The chemical problem here is a helical surface where a patch of leucine, valine, isoleucine and glycine is ringed by lysines, glutamates and other polar residues. A binder has to cover the greasy middle without stranding the charges around it. The target is a bacterial hemerythrin-like domain-containing protein, and the binder is a nanobody. All structures, and every gain, loss or lack of change described here, are computational estimates rather than measurements.

Target: MAKSDMFRNQHKELLDLVGKITPLLNPQAAKDKSADIRAALTGLAGKITMHLQVEDTVLYVKMLADPKAKATAERFQREMGGIKTALTGYLGKYATPAAIAANPASFIADTQGIIKALGERIKKEESELYALFDTL

Starting nanobody: QVQLQESGGGLVQPGGSLRLSCAASGFYFILLDFRWYRQAPGEEREFVAFIDWIGSSINYADSVKGRFTISRDNGKNTLYLQMNSLKPEDTAVYFCVAEIDPDRQSWGQGTQVTVSS

Modelled complex:
């Protein structure tokens, strides 16, 4: 059992929610199911927030204190700051079902961008950040 | 590491159809980009089809465009290649390729497709 298993399990939960959103990324669903989409985004945002808080209080506390891991941890924290900013702006832009339904093409493109950023972050965390954490 | 298992190959007459499947495990299926490649005897591997994980891009080699369809089922962790209007020139071993990122690709063992009268 690796030290990072809890964080990897949280990633699985996040991706399960992403998997419920991706089938809805079409113009018809953006118009007809905007309330369901909005609720799913709230769930995703809550899971992301909780996951980041656990990382900050458990993973980063240890890694920033270790000379072998500090530089990597600092780089990952800086990159996450940009993702947090983009996510906050995205959730504000699509804060209501009406905002989603009003601009389906924009909503789809922006959602694909956010989901891509989250997926790329998860890949990097599991291959680099968590792999390093497991060695400490 | 991503583990890939192709299936669905076989012998088929010209004009027939086959559906190849590729079961993937060992990484989050939803985050994988996929490709199909094929290799005929004595030839180099040839790109056939691509599907990204976001759902924004699907591409085909000119030689199969309009006849083959790549698709994915994230619920079943399975990639598909529907091959219609098969020609003898389509005879090859077909490989499923999963990509986590440009530096990490995994290849299946391949499944033989033979198109012969």
């Amino acid at each position: 059992m690796a030290k990072s298993d809890m964080f990897r399990n949280q990633h699985k939960e996040l991706l399960d929610l992403v998997g419920k959103i991706t089938p809805l990324l079409n113009p018809q669903a953006a118009k007809d199911k905007s309330a369901d989409i909005r609720a799913a985004l709230t769930g995703l945002a809550g899971k992301i927030t909780m996951h980041l808080q656990v990382e900050d209080t458990v993973l980063y506390v240890k890694m920033l204190a270790d000379p072998k891991a500090k530089a990597t941890a600092e780089r990952f924290q800086r990159e996450m700051g940009g993702i947090k900013t983009a996510l906050t702006g995205y959730l504000g832009k699509y804060a209501t079902p009406a905002a989603i339904a009003a601009n389906p093409a924009s909503f789809i493109a922006d959602t694909q961008g956010i989901i891509k950023a989250l997926g790329e972050r998860i890949k990097k965390e599991e291959s680099e950040l968590y792999a390093l954490f497991d060695t400490l | 590491q991503v583990q890939l298992q192709e299936s669905g190959g076989g012998l088929v007459q010209p004009g027939g159809s086959l559906r190849l499947s590729c079961a993937a495990s060992g990484f989050y299926f939803i985050l994988l980009d996929f490709r199909w490649y094929r290799q005929a005897p004595g030839e180099e591997r040839e790109f056939v089809a691509f599907i990204d994980w976001i759902g924004s891009s699907i591409n085909y080699a000119d030689s199969v465009k309009g006849r083959f369809t790549i698709s994915r089922d994230n619920g079943k962790n399975t990639l598909y290649l529907q091959m219609n209007s098969l020609k003898p020139e389509d005879t090859a071993v077909y490989f499923c390729v999963a990509e986590i990122d440009p530096d990490r690709q995994s290849w299946g063992q391949g499944t033989q497709v033979t198109v012969s009268s």

Numbering is sequential along each chain, not by an antibody scheme. At the start, CDR1 places Tyr28, Ile30 and Leu31 around the target's Leu15, CDR2 lays Trp53 and Ile54 along the target helix from Gln112 to Gly119, and CDR3 reaches the target's Lys123 through Ile100. Each design is built on the best so far, the incumbent, and compared with it. Replacements are always in the nanobody, and the residues they touch are the target's.

The first design combines W53F and I54T. Trp53 lies against Ile115, Lys116 and Gly119, and Ile54 against Gln112 and Lys116. Predicted binding is improved, and both replacements pass into the new incumbent. Phe53 keeps the old contacts and adds Glu120 and Lys123, while Thr54 adds Ile115, although the binder's Tyr28 loses a hydrogen bond to the target's Arg8 backbone. Smaller side chains may let CDR2 settle better against the helix, but neither can be credited alone.

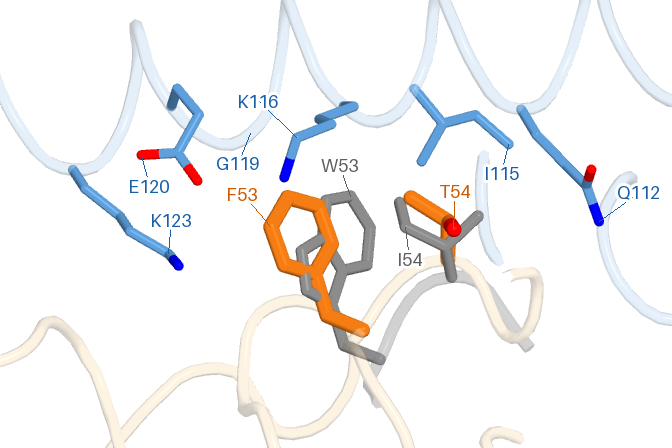
W53F and I54T beside the target's Gln112, Ile115, Lys116 and Gly119, with old side chains gray, new ones orange and target residues blue. Only one of the repeated predictions is pictured each time, with dashes for its possible hydrogen bonds; the text counts only contacts that most of the models share.

Next come I30K, T54R and R104N. Ile30 rests on Leu15 and Val18, Thr54 on Gln112, Ile115 and Lys116, and Arg104 just grazes Ser127. Predicted binding is sharply reduced, with no reliable placement of the nanobody. Plausibly, lysine's charge suits the hydrophobic patch poorly, and arginine is unwelcome beside Lys116.

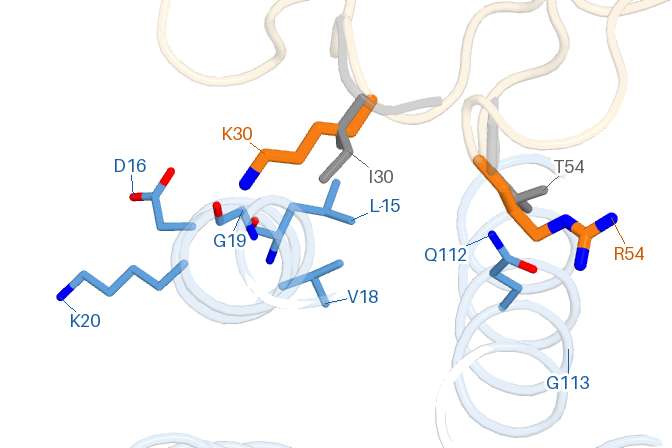
T54R and I30K, overlaid on the earlier pose, near target Leu15, Val18 and Gln112.

F53E, T54Q and S56E all fall in CDR2, where Phe53 spans Ile115 to Lys123, Thr54 meets Gln112, Ile115 and Lys116, and Ser56 touches Gln112. This design has greatly reduced predicted binding and an uncertain pose. Nearby lysines might seem to invite glutamate, but position 53 also faces Gly119 and Glu120, where a carboxylate risks burial and repulsion.

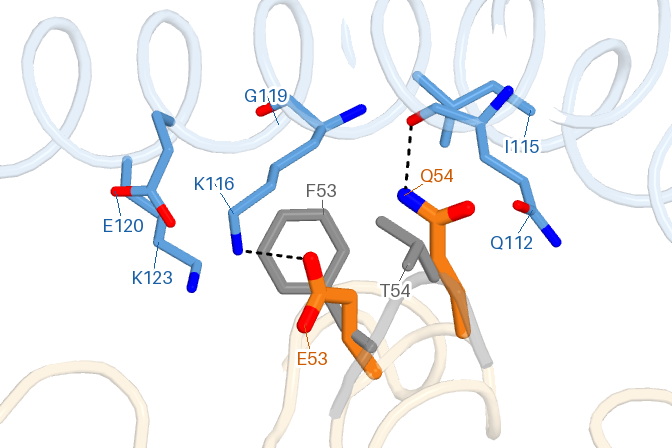
F53E and T54Q with target Gln112, Lys116, Gly119 and Glu120.

Another design carries F27L, Y28S and R104L. Phe27 and Arg104 only brush Lys123 and Ser127, respectively, whereas Tyr28 lies against Lys12, Leu15 and Glu126 and hydrogen-bonds to that glutamate. Predicted binding is much reduced, and no dependable complex emerges. Y28S is the natural suspect, since serine keeps a hydroxyl but has neither the ring nor the reach.

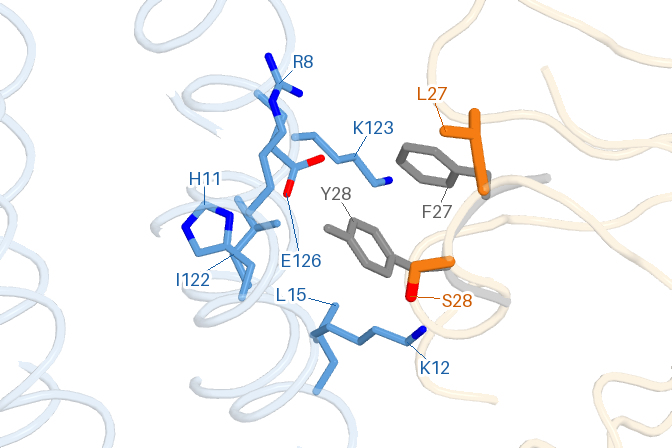
Y28S and F27L, overlaid on the earlier pose, by target Lys12, Leu15, Lys123 and Glu126.

Y28F, F53Q and I100V alter all three loops: the tyrosine bonded to Glu126, the ring over Gly119, and the isoleucine that meets Lys123 through packing and a backbone hydrogen bond. The result is a large reduction in predicted binding, without a trustworthy pose. Phenylalanine cannot donate tyrosine's hydrogen bond and glutamine gives up hydrophobic cover, so either could contribute.

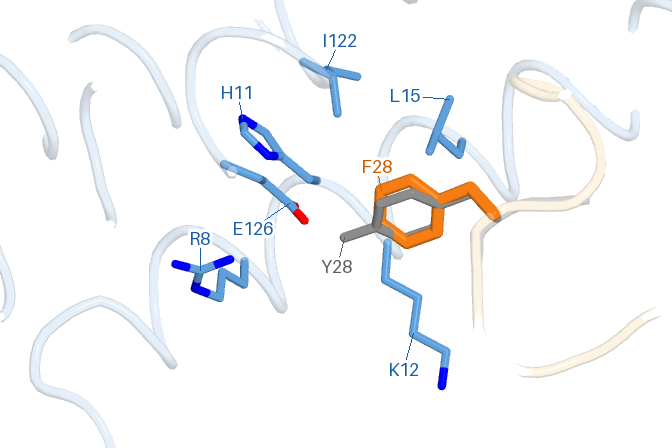
Y28F, overlaid on the earlier pose, among target Lys12, Leu15 and Glu126.

Now take F27Y, L31R and T54I. Phe27 skims Lys123, and Thr54 sits by Gln112, Ile115 and Lys116. Leu31 nestles among Leu15, Gly119, Ile122 and Lys123, its backbone hydrogen-bonded to that lysine. Predicted binding is heavily reduced, and the docking becomes uncertain. Since the starting design accommodates Ile54, the likelier cause is arginine's charge in a greasy hollow next to a lysine.

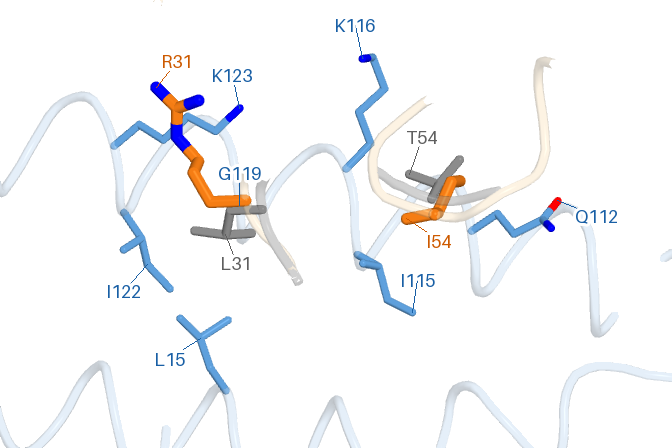
L31R and T54I, overlaid on the earlier pose, with target Leu15, Ile115, Ile122 and Lys123.

F27Y is also tried with F53M and T54A, replacing the ring that skims Lys123 and the CDR2 pair covering the helix from Gln112 to Lys123. Here predicted binding is improved, and the incumbent takes on all three. Tyr27 remains marginal, Met53 touches just Gly119 and Glu120, and Ala54 contacts Gln112, now with a backbone hydrogen bond. Two unchanged binder residues join in: Asp52 forms a salt bridge with the target's Lys116, and framework Asn74 hydrogen-bonds to the target's Thr22. Trimming CDR2 may let the nanobody reseat, trading packing for polar contacts, though no single replacement is isolated.

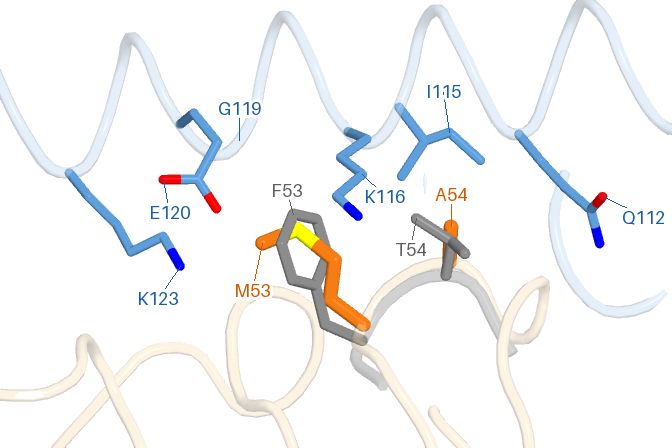
F53M and T54A alongside target Gln112, Lys116, Gly119 and Glu120.

Y28K and I30F replace the tyrosine on Lys12, Leu15 and Glu126 and the isoleucine on Leu15 and Val18. Predicted binding is strongly reduced. Lys28 keeps Leu15 and makes a salt bridge with Glu126, and Phe30 adds Ile115, but the Lys12 contact and the binder's Asn74 hydrogen bond disappear. An exposed salt bridge may be poor compensation for the ring, and extra bulk at 30 may shift the nanobody.

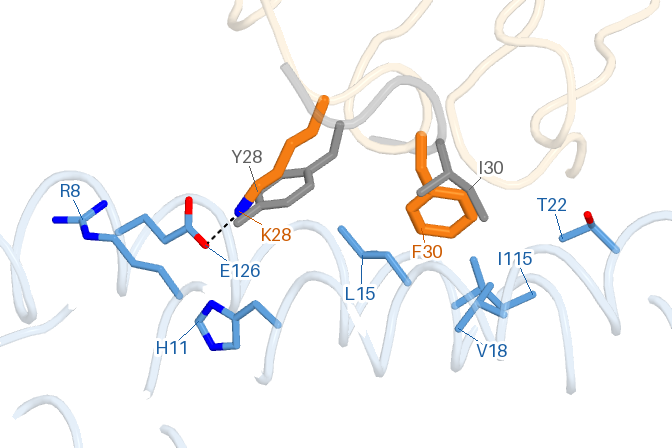
Y28K and I30F with target Leu15, Val18, Ile115 and Glu126.

With Y27F and S56V, the residues replaced are a tyrosine in light contact with Lys123 and a serine against Gln112. Predicted binding is reduced by a wide margin. Phe27 rests on Lys123 and Val56 still meets Gln112, though the binder's Ala54 stops packing against that glutamine. These small shifts do not explain so large a loss.

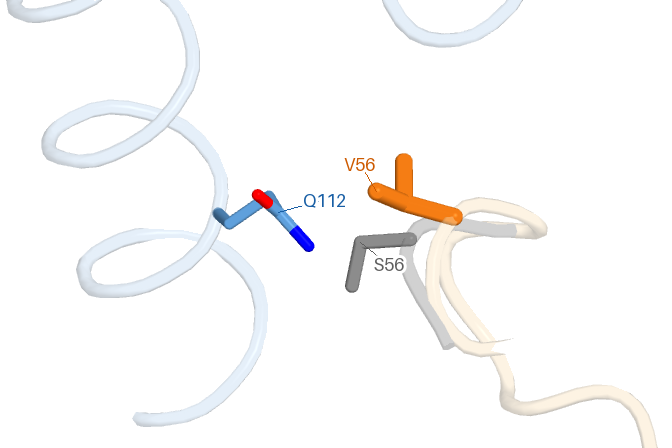
S56V beside target Gln112, with the old binder overlaid on the new pose.

The next design has I30W, G55T and S56L. Ile30 covers Leu15 and Val18, Gly55 grazes Gln112, and Ser56 leans on it. Predicted binding is far reduced, leaving the pose unresolved. Every replacement adds bulk, and the CDR2 turn may also depend on glycine's backbone freedom.

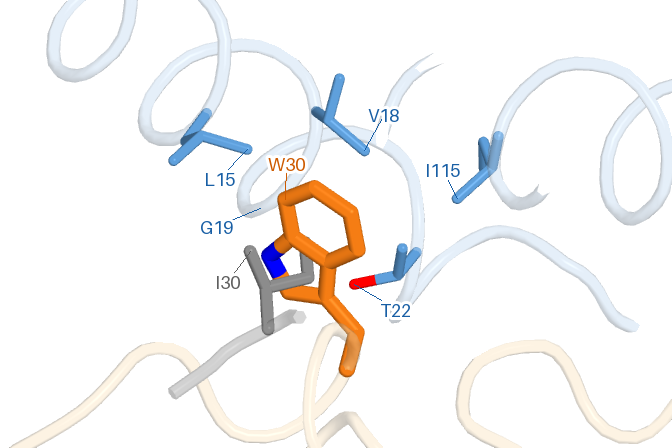
I30W near target Leu15, Val18, Thr22 and Ile115.

Y28G, L31F and A54N change the tyrosine bonded to Glu126, the leucine between Leu15 and Ile122, and the alanine at Gln112. A steep reduction in predicted binding follows, with no convincing placement. Glycine removes the side chain at 28 entirely, while phenylalanine may be too broad for the leucine's hollow.

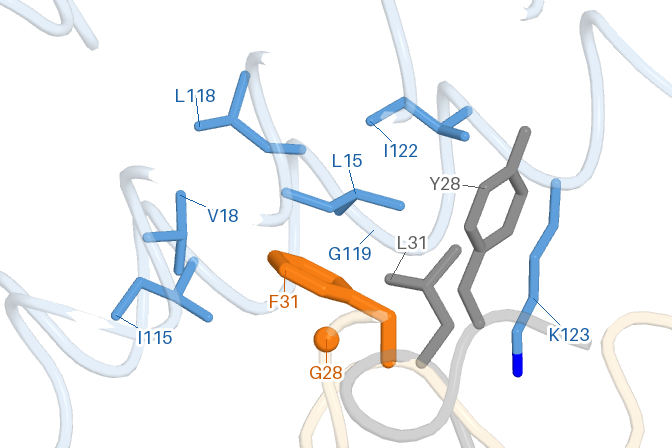
L31F and Y28G with target Leu15, Gly119, Ile122 and Lys123.

In the design with Y27E, I30G and A54H, the outgoing residues skim Lys123, cover Leu15 and Val18, and bond to Gln112, respectively. Predicted binding is severely reduced, and the complex cannot be modelled with assurance. Glycine presumably leaves the hydrophobic patch bare, and histidine may crowd CDR2.

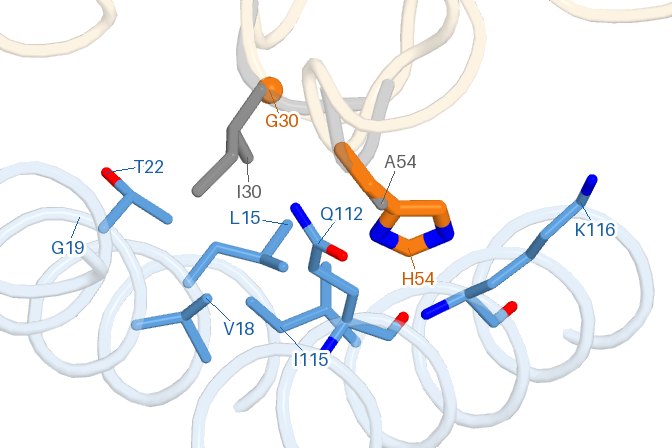
A54H and I30G, overlaid on the earlier pose, near target Leu15, Val18 and Gln112.

Y27F, A54I and I100V involve Tyr27 and Ile100, both at Lys123, and Ala54 at Gln112. For this design predicted binding is greatly reduced. Phe27 stays peripheral, Ile54 gains Lys116 but loses the backbone hydrogen bond, and Val100 keeps its backbone bond but no longer packs against Lys123. The binder's Ser56 and Asn74 also lose their contacts, suggesting that bulk at 54 may disturb the seating.

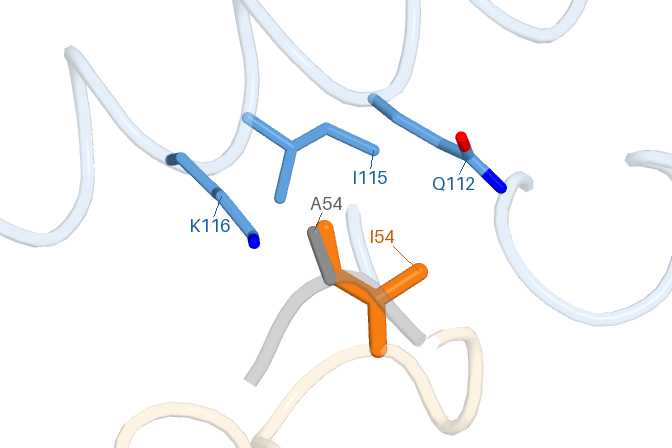
A54I with target Gln112, Ile115 and Lys116.

Y28D and L31F replace two residues flanking Leu15, one reaching Glu126 and the other Ile122. Predicted binding is reduced drastically, and no credible pose is found. Aspartate would point a negative charge toward Glu126. Phe31 again accompanies a change at 28, so its own effect remains unknown.

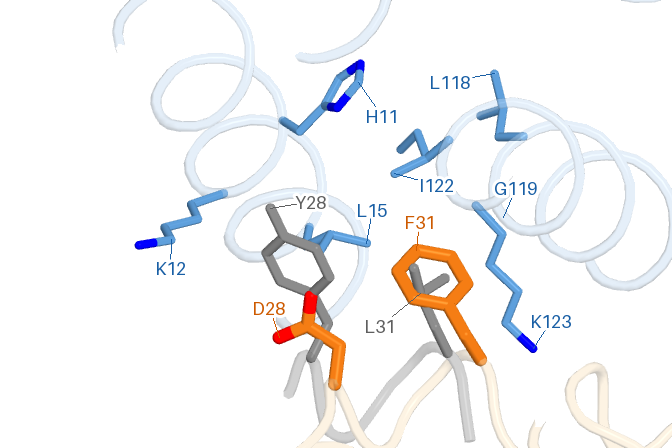
L31F and Y28D with target Lys12, Leu15, Ile122 and Lys123.

Consider Y28F, S56N and R104G. Tyr28 bonds to Glu126, Ser56 touches Gln112, and Arg104 brushes Lys123 and Ser127. The design shows much reduced predicted binding and an ill-defined pose. Both Y28F designs fare this way, which hints that the hydroxyl matters, although each carries other replacements.

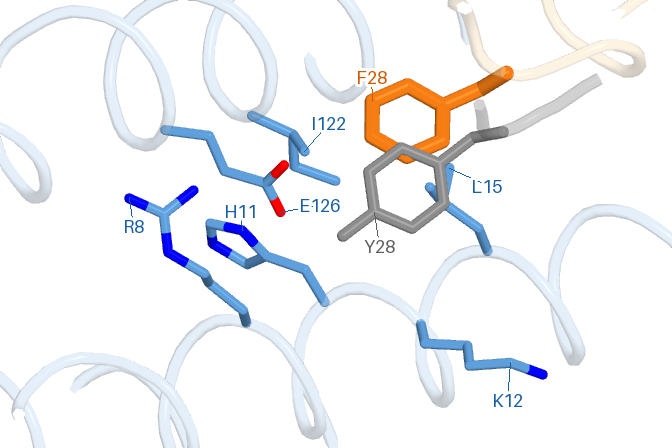
Y28F with target Arg8, Lys12, Leu15 and Glu126.

M53F, I100E and R104N replace the methionine on Gly119 and Glu120, the isoleucine on Lys123, and the arginine skirting Lys123 and Ser127. Predicted binding is sharply reduced. Phe53 regains its broad footprint, but the binder's Ala54 loses its packing on Gln112. Glu100 retains only the backbone bond, forming no salt bridge, and Asn104 makes no lasting contact. Lys123 may be better served by hydrocarbon along its stem than by a nearby charge.

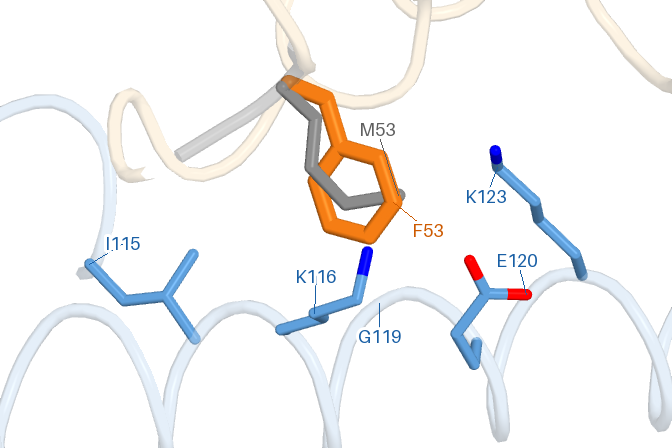
M53F against target Ile115, Lys116, Gly119, Glu120 and Lys123.

Y28W and I30N change the residues contacting Lys12, Leu15 and Glu126, and Leu15 and Val18, respectively. The reduction in predicted binding is large, and the nanobody's position is in doubt. Tryptophan is aromatic but places its donor differently, and asparagine brings a polar amide to a nonpolar patch.

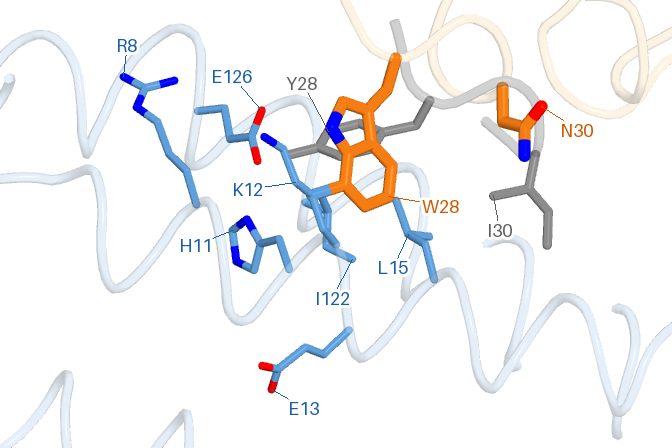
Y28W and I30N with target Lys12, Leu15, Ile122 and Glu126.

Y28E and A54V replace the tyrosine bonded to Glu126 and the alanine bonded to Gln112. Predicted binding is reduced, though less severely than in the other losses. Glu28 holds only Leu15, while Val54 keeps the backbone bond and adds Ile115 and Lys116. Elsewhere, the binder's Leu31 loses Ile122 and its Asn74 loses Thr22. Valine's added packing may partly offset a weakened CDR1.

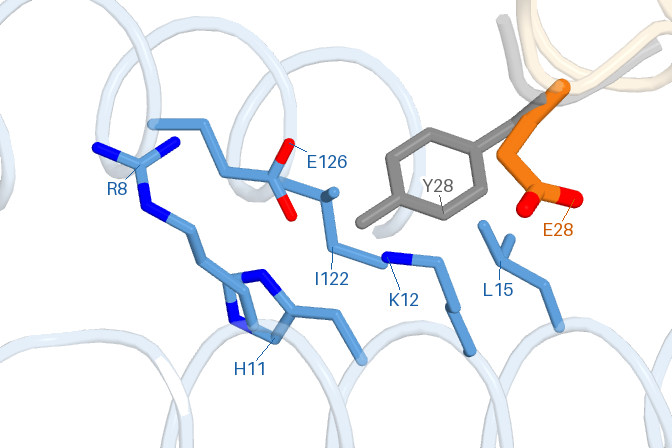
Y28E with target Arg8, Lys12, Leu15 and Glu126.

The best design overall is therefore the incumbent made with F27Y, F53M and T54A. It differs from the start by F27Y, W53M and I54A, with much improved predicted binding and a confidently modelled interface.

Final nanobody: QVQLQESGGGLVQPGGSLRLSCAASGYYFILLDFRWYRQAPGEEREFVAFIDMAGSSINYADSVKGRFTISRDNGKNTLYLQMNSLKPEDTAVYFCVAEIDPDRQSWGQGTQVTVSS

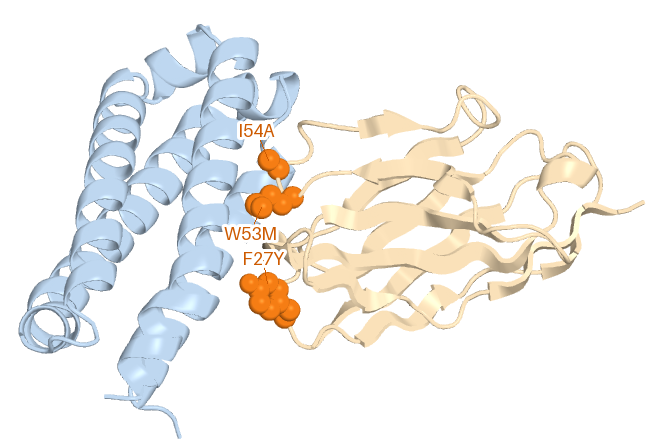
The whole final complex, with the target pale blue, the binder pale orange and side chains that differ from the start as orange spheres.

What does this target want? Since every design changes several residues, these preferences are inferences. In CDR1, the predictions favor Tyr28, with a ring for the target's Lys12 and Leu15 and a hydroxyl for Glu126, plus medium aliphatic side chains at 30 and 31 for the patch of Leu15, Val18 and Ile122. In CDR2, they favor flexible, nonpolar Met53 over the target's Gly119, and small residues at 54 to 56 beside its Gln112. The binder's Asp52 and Asn74 supply polar contacts to Lys116 and Thr22, and its Ile100 holds Lys123 through both backbone and side chain. The predictions argue against replacing Tyr28, putting charge or large rings at 30 and 31, placing acids at 53 or 100, and crowding the CDR2 turn, even where a replacement adds contacts of its own.